# Mutating a minibinder against a Phycisphaerae HAD hydrolase

Target, a HAD hydrolase family protein from a Phycisphaerae bacterium: MAFANPADIEMLILDVDGVLTAGEVILDETGKVSYHFNVQDGSGIKYWYRYGGQAAIVTGRSSEAVLVRAKELGIEIVYQSALRKIEAYRRCLADCKIDPRRVACVGDDLPDLPLLRNCGFPVAVNNAVREVKEQAAYVTGRSGGDGAVREVIELLLRAKGCWGEIVAGYHKQTLSGD

Starting minibinder, 74 residues: SNYKDRAMTPADRRELKRLMREVKRGIKRFARESGDEARVALMRTPFEMAEAAIADGNAGEAYHQVDQIQKLLQ

Predicted starting complex, target first:
Amino acid sequence: MAFANPADIEMLILDVDGVLTAGEVILDETGKVSYHFNVQDGSGIKYWYRYGGQAAIVTGRSSEAVLVRAKELGIEIVYQSALRKIEAYRRCLADCKIDPRRVACVGDDLPDLPLLRNCGFPVAVNNAVREVKEQAAYVTGRSGGDGAVREVIELLLRAKGCWGEIVAGYHKQTLSGD
Amino acid sequence: SNYKDRAMTPADRRELKRLMREVKRGIKRFARESGDEARVALMRTPFEMAEAAIADGNAGEAYHQVDQIQKLLQ
């Protein structure tokens, strides 16, 4: 699929392991899973929603922690236990009635290749395997779990002309009230 | 990520200014010859991010963004 204009992207599809996280999985003896999520990714996703973007998570793993994080961020579209991520992706496109040319997919490993080959803006995180980076329109300078998703969101919002407004909004806040 | 932690030196400023002129010309040539507006747009945002990084004195980020543009020009 030819690369889309990043200003035309309306949906962000994220892997968890190695994208929202550094690829660490913390398991206890009961099989409960913990993750380290990045705070700037979180605020980035909130900016993305503020400017009319949509987001979804597609992961091969199943974890309550992912659902808790998604709820915290307002991500309502979550596909867990996706053995074939392309099937979850097809359902996502149909349910959201969105053209794959308007989708950015962020991945780090070989199971993400089908999504990256079938979206308008394929992104590889810095820690991604070579084969994933080779398919990407953009390779992040930041790694998964270390602000890679924030970097992608900044890129997309800059392409839409929205990033300066976010910054300017914070510059207008004063101690005297504005 | 190590790229945001590397401060700008005077040598970095000179090299990045040269690279930015080079990639700017490359983008213009690509736009005229290809007509691929989507790929041009893919390069313009990293160009803006490189400009911001140079202004902020962040050499690592600036070089990263230039590298992204160079890859798309190939």

All structures and outcomes here came from computation, so they are plausible predictions that no experiment has checked.

The site combined the target's N-terminal loop (Phe3 to Pro6), its strand residue Phe121, a loop from Ala137 to Arg142, and a helix bearing Leu155 and Arg158. From binder helix 2, Leu42 sat among target Phe3, Pro6, Phe121 and Ala137, while Thr45 and Met49 lay against the target helix. From helix 3, His64, Gln65 and Gln68 hydrogen-bonded to the loop around target Tyr138. Each mutant was made from, and compared with, the best design so far: the incumbent.

## Gln68 to Arg and Leu72 to Asn

Changing Gln68 to Arg and Leu72 to Asn in binder helix 3 gave a mutant that ranked far lower. Gln68 had rested against target Tyr138 and Val139 and hydrogen-bonded to the Val139 backbone, while Leu72 had grazed Phe3 and Ala137. The mutant could not be placed reliably. Either a disrupted backbone bond or a polar group beside the nonpolar patch could have been responsible.

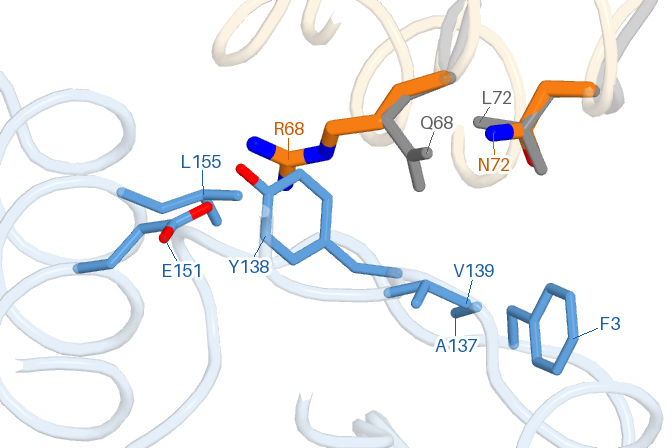
Gln68 to Arg and Leu72 to Asn, overlaid on the earlier pose, with old side chains gray, new ones orange, and target residues including Phe3, Tyr138 and Val139 blue. These views use one predicted model apiece and draw its polar contacts as dashes; a bond that most other predictions lack is treated as absent in the text.

## Arg39 to Pro

The helix 2 mutation Arg39 to Pro ranked lower. Arginine had only brushed target Phe3. Proline made no lasting contact, and binder Leu42 lost touch with target Ala137. Proline lacks a backbone NH and restricts backbone geometry, so it may have distorted the turn that positioned Leu42.

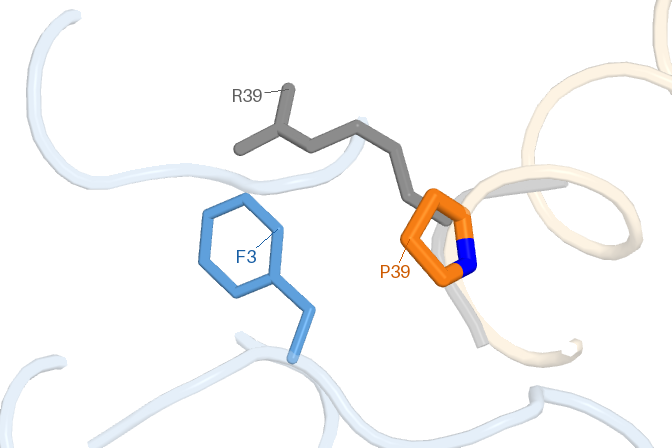
Arg39 to Pro, with target Phe3.

## Met49 to Ala

With Met49 to Ala, further along helix 2, the design ranked far lower. Methionine had lain across target Leu155 and Arg158, and without it no dependable binding mode emerged. Alanine's methyl group was probably too short to cover the leucine and the arginine's hydrocarbon stem.

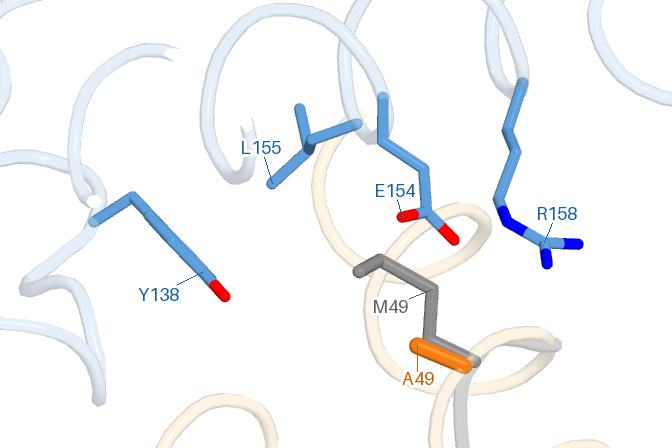
Met49 to Ala, overlaid on the earlier pose, with target Tyr138, Glu154, Leu155 and Arg158.

## Ser1 to His

Ser1 to His, at the binder's N-terminus, left the ranking about the same. Serine had hydrogen-bonded to the backbone of target Gly141 and touched Arg142, whereas histidine only skimmed Asn126. A bond from a presumably mobile chain end seemed to be worth little. The starting design remained the incumbent.

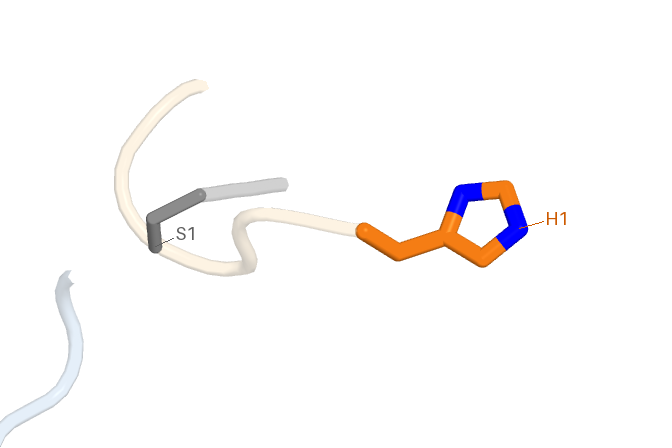
Ser1 to His, with the old binder overlaid on the new pose and no target residue near enough to draw.

## Pro46 to Lys

Mutating Pro46 to Lys in helix 2 sent the ranking far lower. Proline had made only glancing contact with target Tyr138, yet the mutant had no convincing placement. That contact alone did not explain the drop, though a long, charged side chain may have fitted poorly between binder Leu42 and Met49.

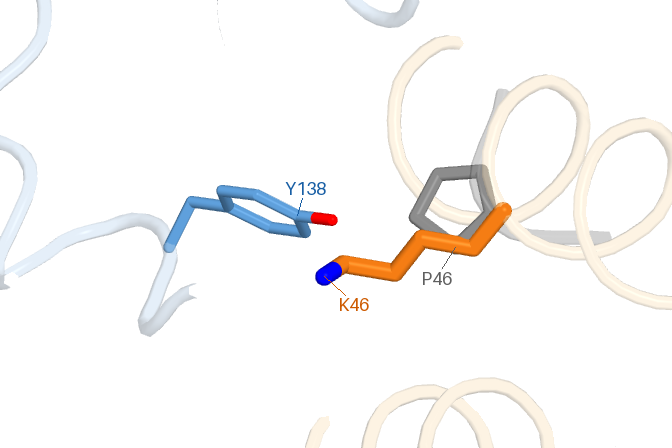
Pro46 to Lys, with target Tyr138.

## Thr45 to Phe and Pro46 to Gln

Together, Thr45 to Phe and Pro46 to Gln in helix 2 ranked lower. Phe45 kept threonine's contacts with target Leu155 and Arg158 and added Ala159, while Gln46, like proline, hardly reached Tyr138. Binder Leu72 gained contact with target Phe3, but Leu42 lost it, and Met49 lost target Arg158. The extra bulk may have shifted the helix, although neither mutation was tested alone.

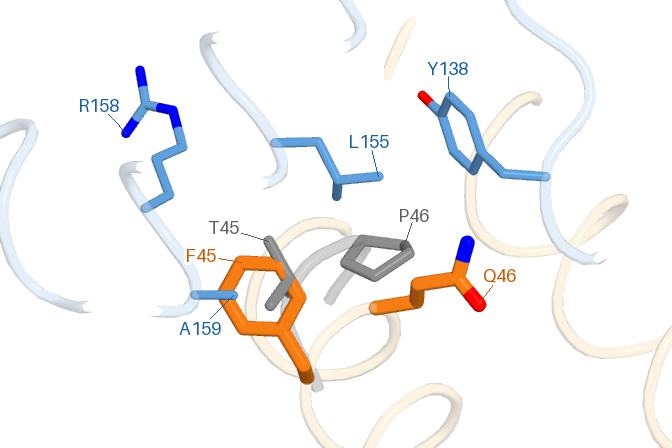
Thr45 to Phe and Pro46 to Gln, with target Tyr138, Leu155, Arg158 and Ala159.

## Gln68 to Asn

Gln68 to Asn in helix 3 ranked higher and became the incumbent. Asparagine kept the contact with target Tyr138 and the hydrogen bond to the Val139 backbone, though it no longer leaned on Val139. Binder Lys71 now met that valine, and Leu72 settled against target Phe3 and Ala137. An amide shorter by one methylene plausibly let the helix end approach while preserving the bond.

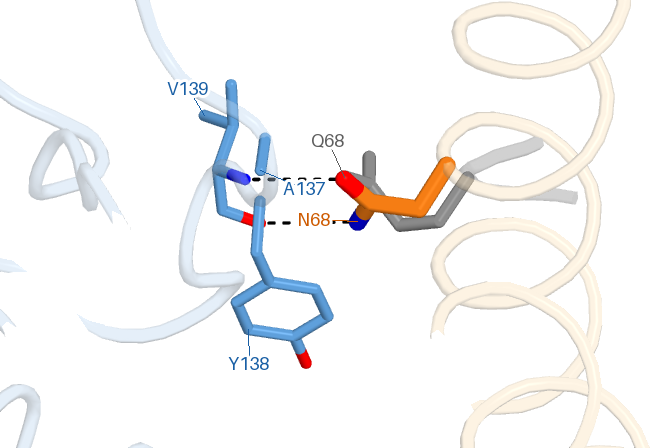
Gln68 to Asn, with target Ala137, Tyr138 and Val139.

## Lys4 to Arg and His64 to Asn

Pairing Lys4 to Arg in the N-terminal loop with His64 to Asn in helix 3 ranked about level with the incumbent, and neither was kept. Lys4 had no stable contact in the incumbent, while Arg4 touched target Arg142, bringing like charges together. His64 had hydrogen-bonded to target Glu151 and the Val139 and Gly141 backbone, whereas Asn64 merely rested on Gly141. These contacts did not explain why the ranking held.

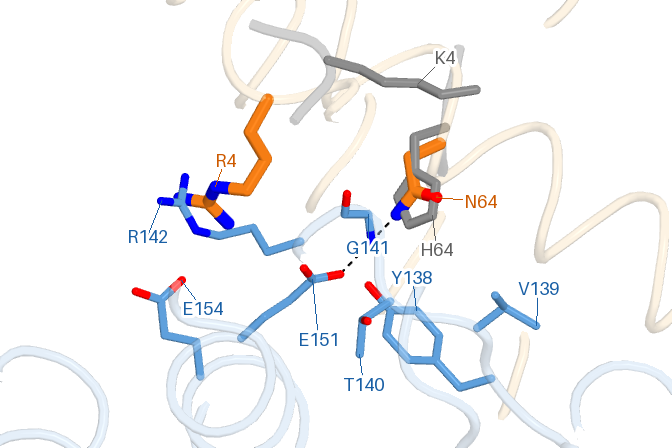
His64 to Asn and Lys4 to Arg, with target residues including Val139, Gly141, Arg142 and Glu151.

## Asn58 to Asp and His64 to Asn

The ranking also held roughly steady when the loop mutation Asn58 to Asp accompanied His64 to Asn, so the incumbent stayed. Position 58 had no persistent target contact either way. Asn64 again lacked histidine's backbone bonds but kept one to target Glu151, and binder Thr45 gained contact with target Arg158 and Ala159. Both Asn64 mutants suggested that those backbone bonds were dispensable.

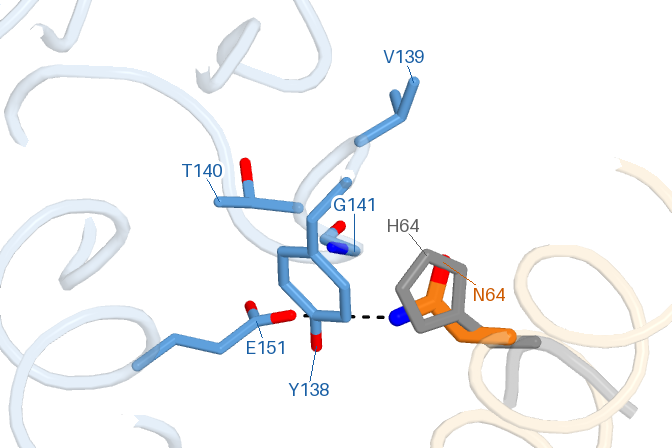
His64 to Asn, with target Tyr138 through Gly141 and Glu151.

## Ser1 to His and Glu61 to Phe

A mutant combining Ser1 to His with Glu61 to Phe in helix 3 ranked higher, and both mutations were carried forward. Glu61 had lacked a steady partner, but Phe61 lay against target Gly141 and Glu151. Ser1 had grazed target Ser143, while His1 made no lasting contact. Binder His64 gained a bond to the target Thr140 backbone, although Lys71 and Leu72 lost target Val139 and Ala137, respectively.

Since Ser1 to His alone had been neutral in the starting design, Phe61 was the likelier cause, perhaps by adding contact surface and removing a negative charge near target Glu151.

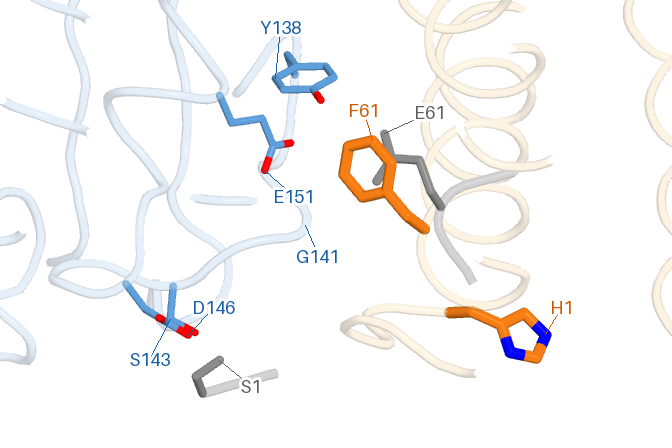
Glu61 to Phe and Ser1 to His, with target residues including Gly141, Ser143 and Glu151.

## Ala41 to Leu and Asn68 to Glu

Ala41 to Leu in helix 2, together with Asn68 to Glu in helix 3, ranked far lower. Ala41 had sat against target Pro6, and Asn68 had touched Tyr138 and bonded to the Val139 backbone. No trustworthy arrangement emerged for the mutant. Leucine may have crowded the target's N-terminal loop, or glutamate, charged and lacking the amide's donor group, may have broken the backbone bond.

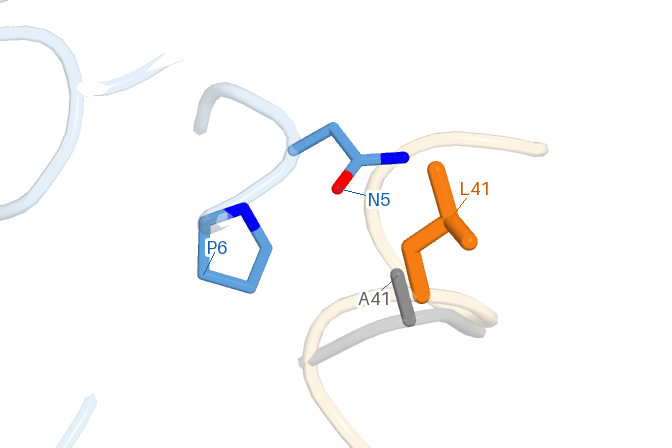
Ala41 to Leu, overlaid on the earlier pose, with target Asn5 and Pro6.

## Lys4 to Arg

On its own, Lys4 to Arg made no real difference to the ranking and was not kept. In this incumbent, lysine sat near the similarly charged target Arg142, whereas arginine found no regular partner. The swap preserved the charge, and the binder's tail again appeared to matter little.

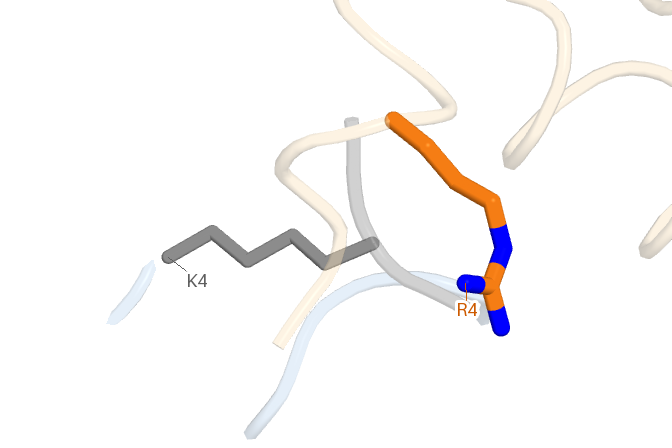
Lys4 to Arg, with the old binder overlaid on the new pose and no target residue within drawing range.

## Ala52 to Val and Gln65 to Leu

With Ala52 to Val in helix 2 and Gln65 to Leu in helix 3, the design ranked higher and replaced the incumbent. Leu65 gave up glutamine's hydrogen bond to target Tyr138 but stayed against that residue, a reasonable match of nonpolar and aromatic side chains. Val52, like alanine, only brushed target Arg158. Binder Glu48 gained a salt bridge to that arginine, while Ala41 lost target Pro6. This mutant alone could not show which mutation helped.

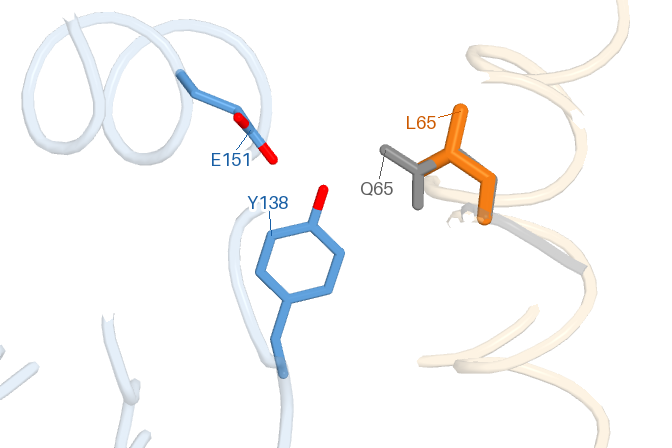
Gln65 to Leu, with target Tyr138 and Glu151.

## Ala38 to Phe and Leu65 to Trp

Introducing Ala38 to Phe in helix 2 and Leu65 to Trp in helix 3 left the design ranked far lower. Ala38 had nestled against target Ala4 and Asn5, and Leu65 against Tyr138. The mutant's position on the target was uncertain. Either aromatic side chain might have been too large for its space.

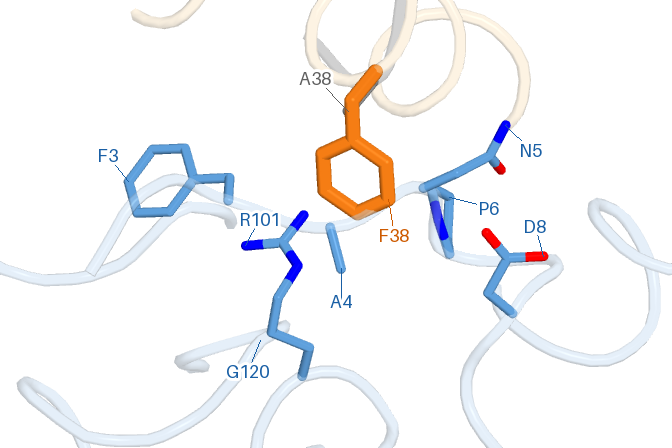
Ala38 to Phe, overlaid on the earlier pose, with target residues including Phe3, Ala4, Asn5 and Pro6.

## Tyr3 to Arg and Val52 to Ala

Tyr3 to Arg in the binder's tail, plus the reversion Val52 to Ala, ranked about even with the incumbent and was not adopted. Tyr3 had skimmed target Asn126 and Gly141, while Arg3 held no contact. Ala52 still grazed target Arg158, but binder Glu48 lost its salt bridge. Unless Arg3 masked a loss, this pointed to Leu65, rather than Val52 or the bridge, as the source of the earlier gain.

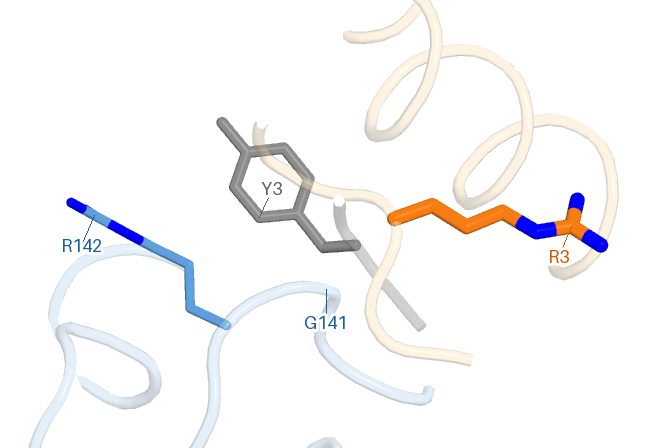
Tyr3 to Arg, with target Gly141 and Arg142.

## The resulting design and the target's preferences

The best design overall: HNYKDRAMTPADRRELKRLMREVKRGIKRFARESGDEARVALMRTPFEMAEVAIADGNAGFAYHLVDNIQKLLQ

It carried Ser1 to His, Ala52 to Val, Glu61 to Phe, Gln65 to Leu and Gln68 to Asn. It ranked far higher than the start, with a confidently predicted interface.

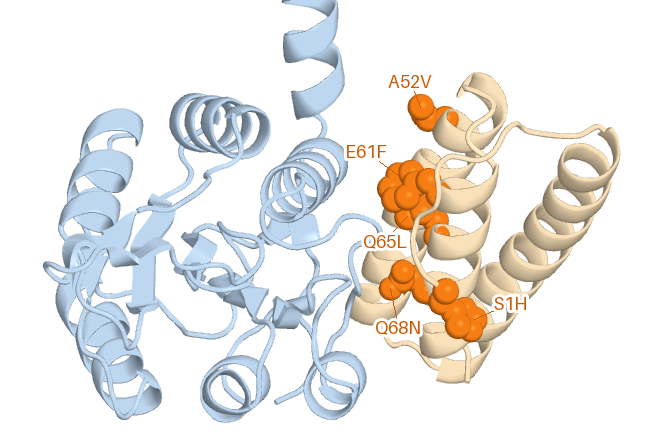
The whole final complex, with the target pale blue, the binder pale orange, and side chains that differ from the start as orange spheres.

On binder helix 2, the predictions favored a largely nonpolar face. Met49 supplied a long side chain over target Leu155 and Arg158, and Leu42, though never mutated, occupied the patch formed by Phe3, Pro6, Phe121 and Ala137. The higher-ranking designs kept compact residues at binder positions 38, 41, 45 and 46.

On helix 3, the clearest preference was for a short, neutral amide at position 68, bonded to the target Val139 backbone. Less direct evidence favored an aromatic ring at 61, against target Gly141 and Glu151, and a medium-sized nonpolar residue at 65, against Tyr138. Binder position 64 accepted histidine or asparagine, and the N-terminal tail tolerated change.

The predictions argued against proline at binder position 39, lysine at 46 and alanine at 49. Added bulk at 38, 41 or 45, glutamine at 46, tryptophan at 65, charge at 68 and asparagine at 72 also looked risky, though each was seen only alongside another mutation.